# Reading a minibinder interface on a DUF2493 protein

A loop histidine, able both to form hydrogen bonds and to pack against aromatic rings, marked this site on the target, a DUF2493 domain-containing protein from Gammaproteobacteria. All structures and binding outcomes described here were predicted by computation, and none was measured in an experiment.

Target sequence: MRLLICAGRHFKDAERLCLALDQCHGLQPVALLGHLLHAGSGLPDEAERWCRERGADSRAYDYPERSGSDNALREYGEAVLGDAAPDLLLVFPGGRLASELIQVAHAADVPLMLAYRPLSAP

Starting binder, 82 residues: SKAYLFELILKKLSELSKRAKEEAVEDFIDFVEFMLDDSLSVSPEEVEKIKKEVKSALEKHKGNPKAFFKEMESLFSRLKNQ

Modelled complex:
């Protein structure tokens, strides 16, 4: 499948990233991983490593340092979604760009999965 | 706890408000969304309400980071004390 992942600029948890990728890969093998992750998180490098280790192709999308208006974020999200053409969007916590991309994907009928941490699991 | 979540947001606010720049505003909003999305202490309905209030404040105080941060301090102080 074609998988697109996105996270907010404050999400930095490489272990959660890789566990979620392995879970998706186990359900349906990932052929292309598009990733929209903040460069300062170190997660783009982790995503590239994951692809190399599993034989998946990768496509890195720049996370903008300055977002501007909601319209600018929506237009960027639409461009990324169109280029990545994902079968599934996987979203980690959380920021304005990630929030806009969820809305864009919903409007385009792209399947969504939210990878949020259950902090108070029973 | 919910109160601890809002305390962490207030601490980040105090740090970022010293810069009083549009970049600090964007950083703060992304931090709030990160904390709310990754928390089970706040219901999905309350998360959406808070996100709407933050967005409304951003639009209201466009180009005025100091006024935005002042409103954010008021908002999260109230939420912490409820």
């Amino acid at each position: 499948m074609r998988l697109l992942i996105c996270a907010g600029r404050h999400f930095k948890d490489a272990e959660r990233l890789c566990l979620a990728l392995d879970q998706c890969h186990g359900l349906q093998p990932v052929a292309l991983l598009g990733h929209l992750l903040h460069a300062g998180s170190g997660l783009p490098d982790e995503a590239e490593r994951w692809c190399r280790e599993r034989g998946a192709d990768s496509r890195a999308y720049d996370y903008p340092e300055r977002s501007g208006s909601d319209n600018a974020l929506r237009e960027y999200g639409e461009a990324v979604l169109g280029d990545a053409a994902p079968d599934l969007l996987l979203v980690f916590p959380g920021g304005r760009l990630a929030s806009e991309l969820i809305q864009v994907a919903h409007a385009a009928d792209v399947p969504l999965m939210l990878a949020y941490r259950p902090l108070s699991a029973p | 706890s919910k109160a601890y979540l809002f305390e962490l947001i207030l601490k980040k606010l105090s740090e970022l408000s010293k810069r009083a720049k549009e970049e600090a505003v964007e950083d703060f909003i992304d931090f709030v969304e990160f904390m709310l999305d990754d928390s089970l202490s706040v219901s999905p309905e309350e998360v959406e309400k808070i996100k709407k209030e933050v967005k409304s404040a951003l639009e209201k105080h466009k180009g005025n980071p100091k006024a935005f941060f002042k409103e954010m301090e008021s908002l999260f102080s109230r939420l912490k004390n409820q």

The binder met the target mainly through its second helix, which lay against that histidine, H10, and the target's P93 to R96 stretch. Each candidate was made from, and compared with, the best design so far, called the reference. Changes always refer to binder residues.

## The acidic side chains facing R9, H10 and R66

The first candidate combined D30N and L40H. D30 had formed a salt bridge with target R9, packed against G95 and hydrogen-bonded to the R96 backbone, while L40, in a binder loop, had rested on target L119. The pair was predicted to impair binding severely. No reliable pose emerged, and the two effects could not be separated.

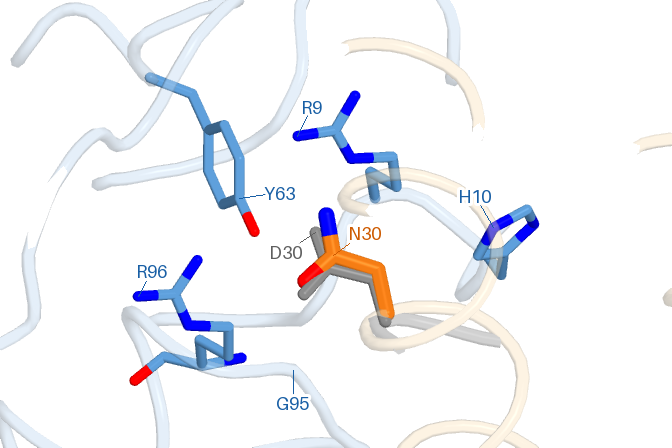
D30N overlaid on the reference pose, with the old side chain gray, the new one orange and target residues, including R9, G95 and R96, blue. Each close-up shows one of several predicted models, with close polar atoms joined by dashes; a bond that most other predictions lack is treated as absent in the text.

D27N neutralized an aspartate that had hydrogen-bonded to target H10. This was predicted to impair binding, and the binder's placement became uncertain. Since asparagine is nearly the same size, charge or hydrogen-bond acceptance probably mattered.

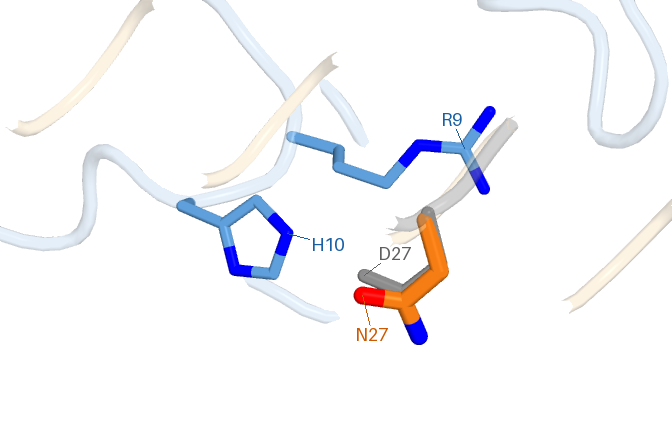
D27N beside target R9 and H10, overlaid on the reference pose.

E26I came with D30E. E26 had lain against target R66 and S67, bonding to the S67 backbone, and D30 had paired with target R9. Together they were predicted to impair binding greatly, with no dependable pose. Isoleucine's side chain cannot hydrogen-bond, and glutamate may have reached too far at position 30.

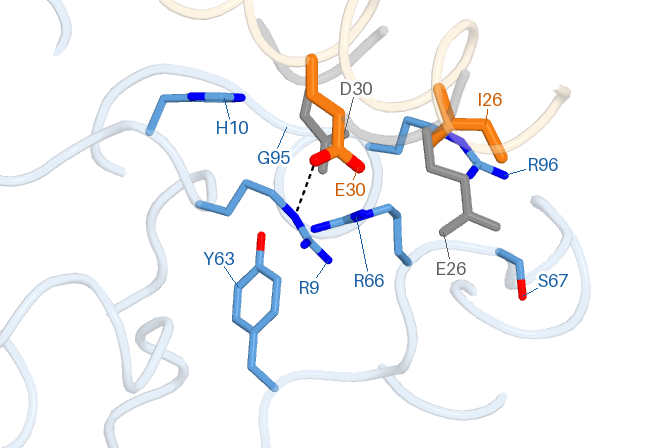
D30E and E26I with target R9, R66, S67 and R96.

## The helix face over H10 and P93

F34Y and D38S came next. F34 had packed against target H10, F11 and P93. D38 had formed a salt bridge with target R16, touched P93 and bonded to the R117 backbone. The combination was predicted to improve binding and became the reference. Y34 kept the ring's partners, S38 only grazed target P93, P118 and L119, and binder E26 gained a salt bridge with target R66. The R16 bridge thus seemed dispensable, although neither change could be credited alone.

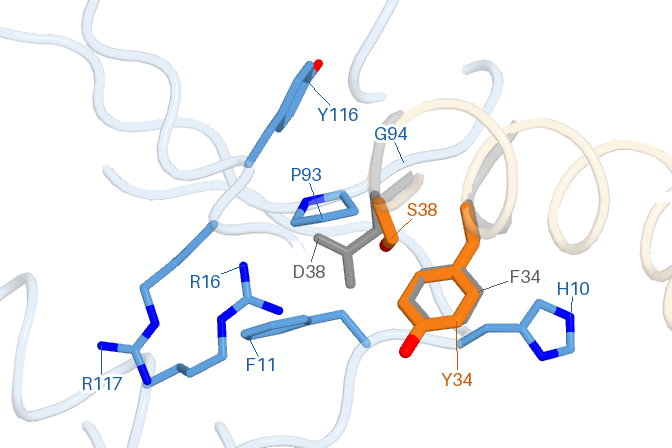
F34Y and D38S among target H10, F11, R16, P93 and R117.

Y34V removed the ring lying against target H10, F11 and P93. It was predicted to impair binding sharply, and no convincing complex remained. A short, branched valine probably could not span that surface.

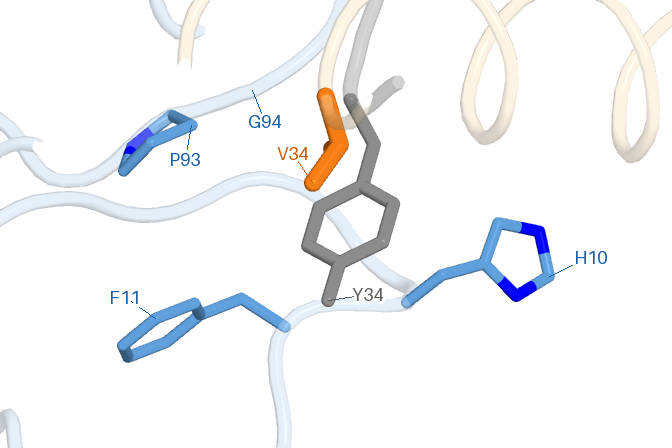
Y34V with target H10, F11, P93 and G94.

F31T replaced another ring that had rested on target H10, and was predicted to impair binding. T31 hydrogen-bonded to H10 and new contacts appeared elsewhere, but binder E26 lost target S67, and binder D27 lost its backbone bond to H10. The phenylalanine may have helped seat this end of the helix.

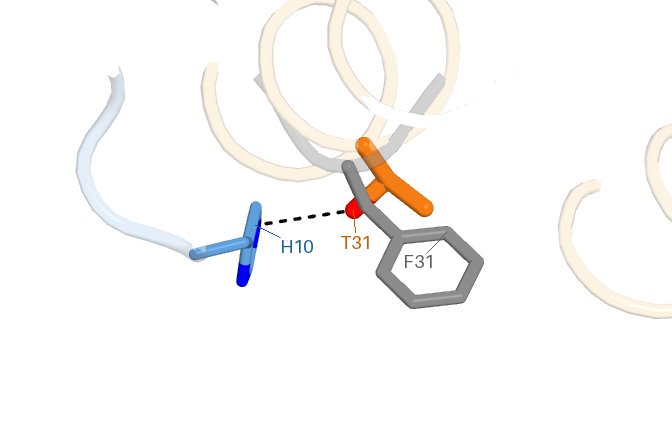
F31T next to target H10.

## The flanks toward R66 and R96

D30N was then tried alone, removing the charge that had paired with target R9. The change was predicted to impair binding. The binder adopted a different pose, in which N30 hydrogen-bonded to target H106, suggesting that the carboxylate had helped fix the original orientation.

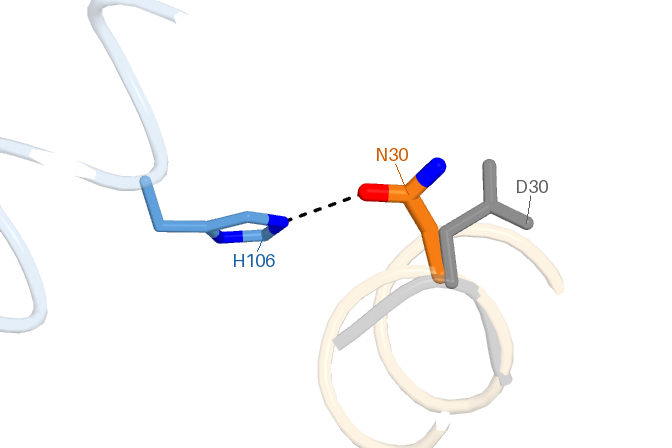
D30N near target H106, with the old binder overlaid on the new pose.

Another candidate joined K12Q with E26K. K12, on the first helix, had only brushed target H10, whereas E26 had held target R66 and S67. These changes were predicted to impair binding heavily, and the pose was unresolved. Repulsion between the new lysine and R66 was a plausible cause, though K12Q could have contributed.

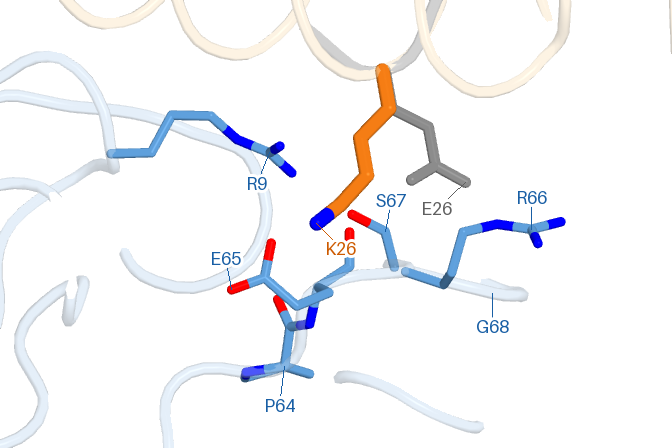
E26K near target R9, R66 and S67, overlaid on the reference pose.

D27T and I29D altered a hydrogen-bond partner of target H10 and a packing partner of target R96, respectively. They were predicted to impair binding severely, leaving no trustworthy pose. An aspartate near arginine can look attractive, but arginine also offers a hydrocarbon stalk, which isoleucine may have suited better. Losing D27 could have added to the cost.

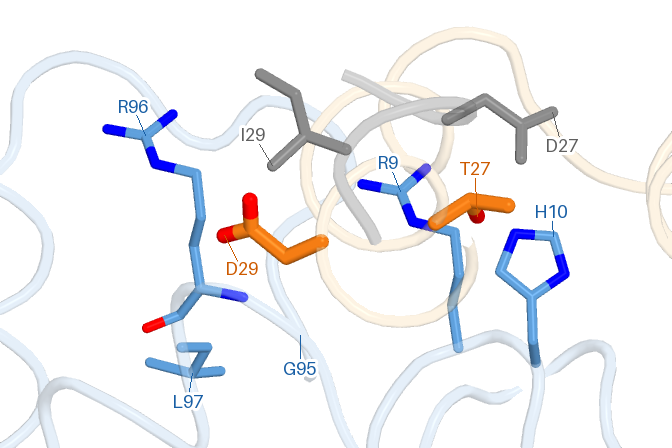
D27T and I29D near target H10 and R96, overlaid on the reference pose.

## The glycine stretch and the neighboring histidine

E33S was paired with S38I. E33 had touched target G95 and hydrogen-bonded to S99, while S38 had skimmed target P93, P118 and L119. This candidate was predicted to impair binding. S33 met target G94 and G95 and bonded to the G95 backbone, I38 leaned on target P93, and binder E26 lost its bridge to target R66. These mixed shifts did not clearly explain the result.

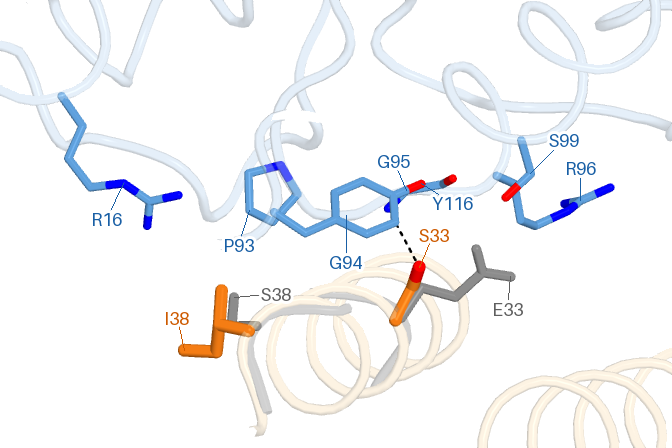
E33S and S38I with target P93, G94, G95 and S99.

F31I put a branched hydrophobic side chain in place of the ring on target H10. It was predicted to impair binding. I31 still touched H10, but binder D27 lost its hydrogen bonds there, and new salt bridges elsewhere apparently did not compensate. Taken with F31T, this suggested a need for the flat ring beyond simple hydrophobicity.

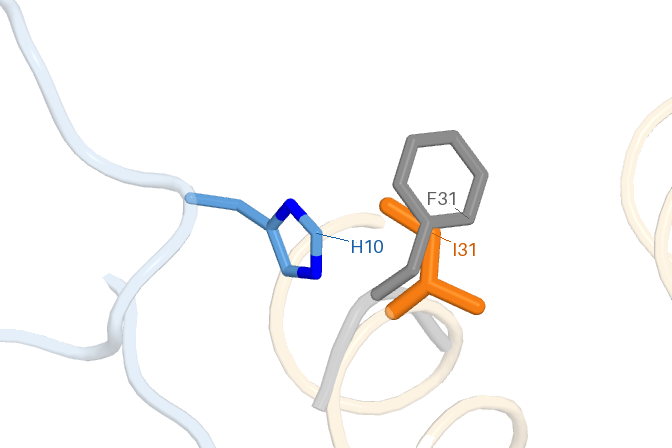
F31I beside target H10.

E33F exchanged the glutamate contacting target G95 and S99 for a ring. Predicted to improve binding, it was carried into the reference. F33 lay across target G94, G95, R96 and S99. Binder K55 also gained a salt bridge with target E100, while binder E26 lost its bridge to target R66. Glycines leave the backbone exposed, and covering it with a flat ring probably outweighed the lost hydrogen bond.

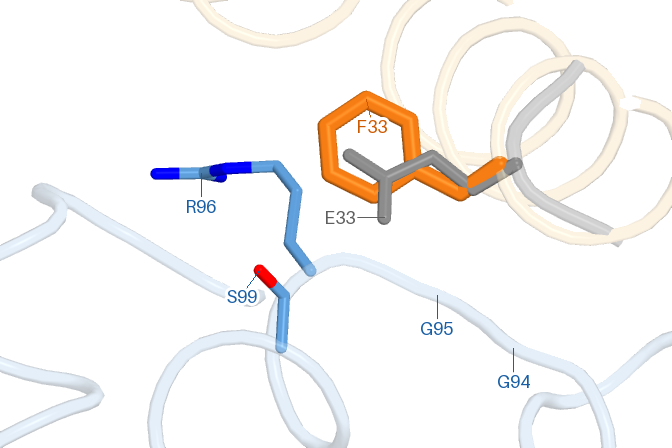
E33F with target G94, G95, R96 and S99.

## The central helix and the edge from Y116 to L119

Y34T and L40Y replaced the ring on target H10, F11 and P93 and a leucine that now rested on target R117. The pair was predicted to impair binding greatly. Y40 retained R117, but T34 reached only H10, making lost packing at position 34 the likelier cause.

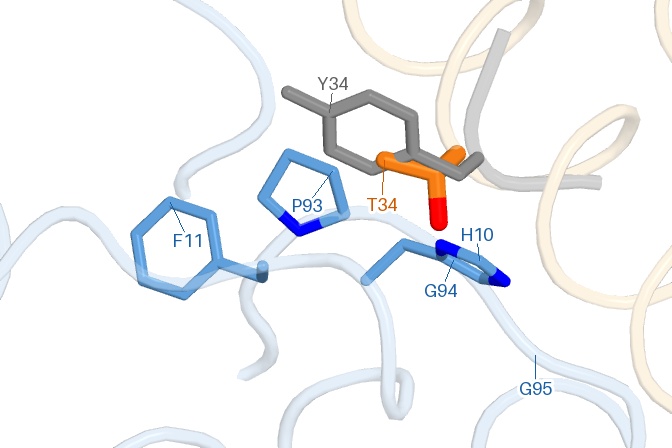
Y34T with target H10, F11 and P93.

D30W and S39W introduced two tryptophans. D30 had engaged target R9, Y63, G95 and R96, and the loop residue S39 had made a backbone hydrogen bond to target R117. The changes were predicted to impair binding drastically, and the binder could not be placed reliably. Tryptophan at position 30 gave up the charge and may also have crowded the site.

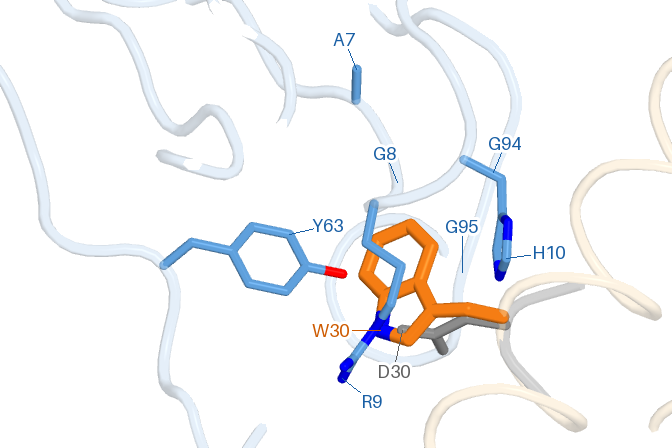
D30W near target R9, Y63 and G95, overlaid on the reference pose.

E26Q accompanied D37W. In this reference, E26 had a salt bridge with target R9 besides touching R66 and S67, and D37 lay against target P93 and Y116. This combination was predicted to impair binding strongly. Without a credible pose, lost charge and excess bulk both remained possible explanations.

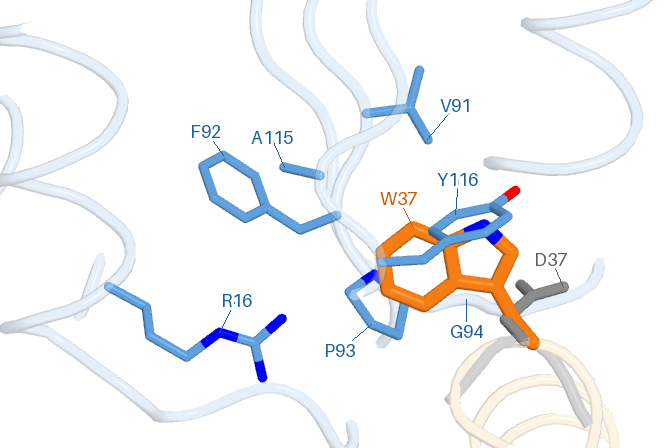
D37W near target P93, G94 and Y116, overlaid on the reference pose.

F33W enlarged the ring covering target G94, G95, R96 and S99, while L40E replaced the leucine on target R117. Together they were predicted to improve binding, and both entered the reference. W33 covered G94, G95 and R96, E40 touched target P118, and binder K55 lost its bridge to target E100. The broader ring may have suited the glycines, or glutamate the loop, but neither was tested alone.

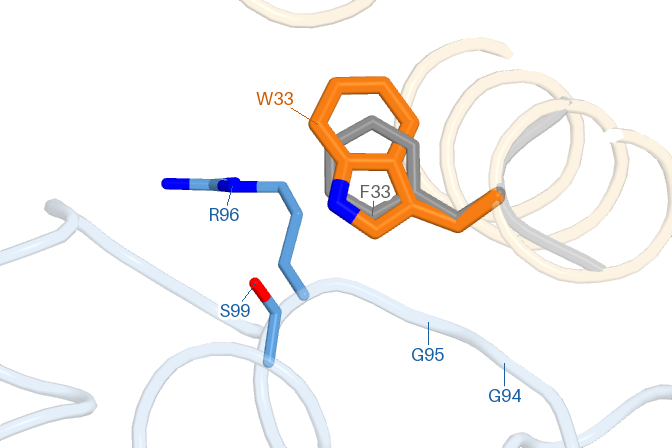
F33W with target G94, G95, R96 and S99.

Y34E placed an acid where tyrosine had packed on target H10, F11 and P93. It was predicted to impair binding severely. E34 bonded to the H10 and F11 backbones and touched H10 and G94, but no longer reached P93. Binder W33 also lost target R96, and binder K55 its bridge to target D70. New hydrogen bonds seemed a poor substitute for the ring.

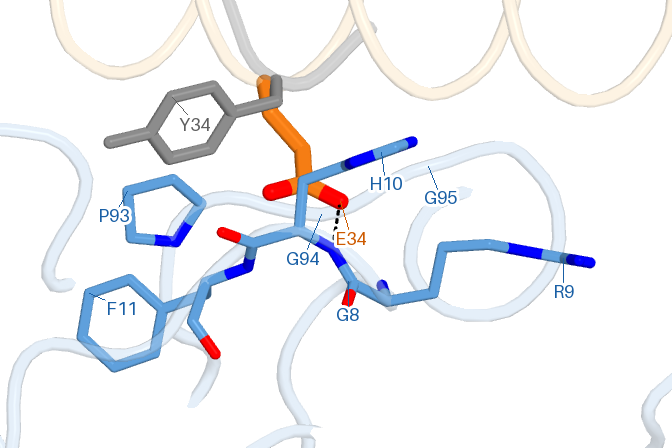
Y34E among target H10, F11, P93 and G94.

D30Y was combined with S38V. D30 had paired with target R9, and S38 now sat against target L119, joined by a hydrogen bond between their backbones. The candidate was predicted to impair binding by a wide margin and gave no reliable pose. This fit the other replacements of D30, although valine's share was unknown.

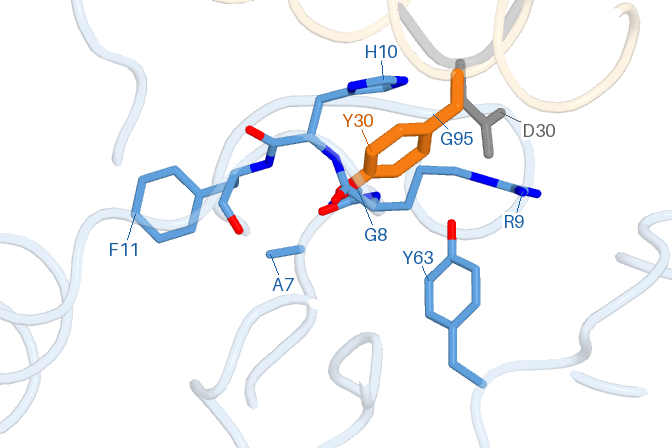
D30Y near target R9, H10 and G95, overlaid on the reference pose.

I29W and D37Y put large rings where I29 had touched target R96 and D37 had touched target P93, G94 and Y116. They were predicted to impair binding greatly, and the arrangement of the complex was uncertain. One or both positions may have lacked room.

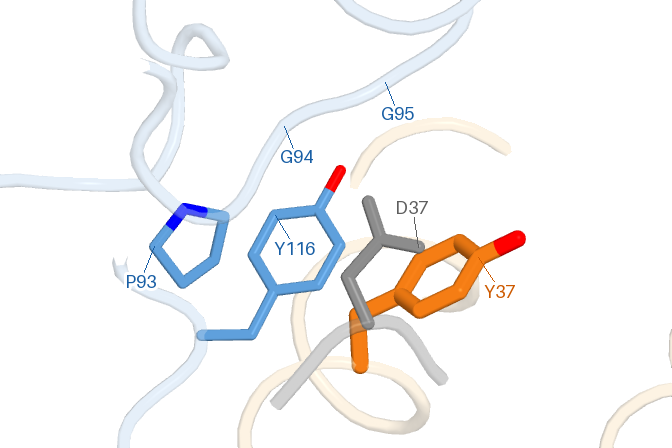
D37Y with target P93, G94, G95 and Y116.

## The interface as a whole

The best design overall carried E33W, F34Y, D38S and L40E. These changes were predicted to improve binding greatly over the start, and the interface was modelled with confidence.

Final binder: SKAYLFELILKKLSELSKRAKEEAVEDFIDFVWYMLDSSESVSPEEVEKIKKEVKSALEKHKGNPKAFFKEMESLFSRLKNQ

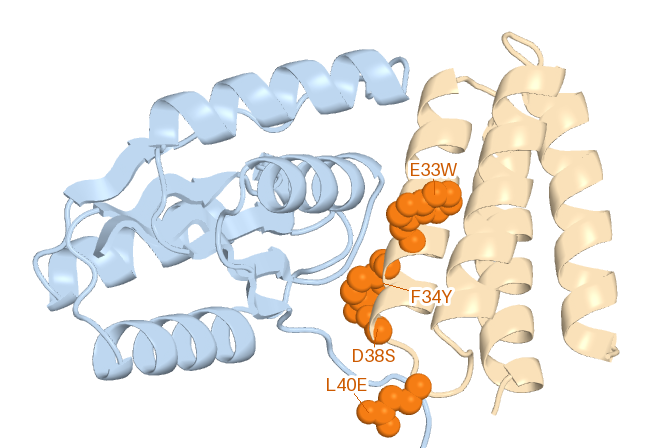
The final complex, with the target pale blue, the binder pale orange and side chains that differ from the start shown as orange spheres.

The predictions favored a helix with acidic anchors followed by an aromatic face. Binder D30 paired with target R9 and the R96 backbone, and binder D27 bonded to target H10. Even asparagine fell short at both positions. Rings did best at binder position 31, against target H10, at position 34, across target H10, F11 and P93, and at position 33, where phenylalanine or tryptophan covered target G94 and G95.

The predictions also favored keeping binder E26, I29 and D37, and accommodated S38 and E40 at the edge, although that evidence came only from paired changes. They argued against neutralizing the acidic anchors, trading the rings for smaller side chains even when new hydrogen bonds formed, and, less certainly, adding bulk at binder positions 29, 30 and 37.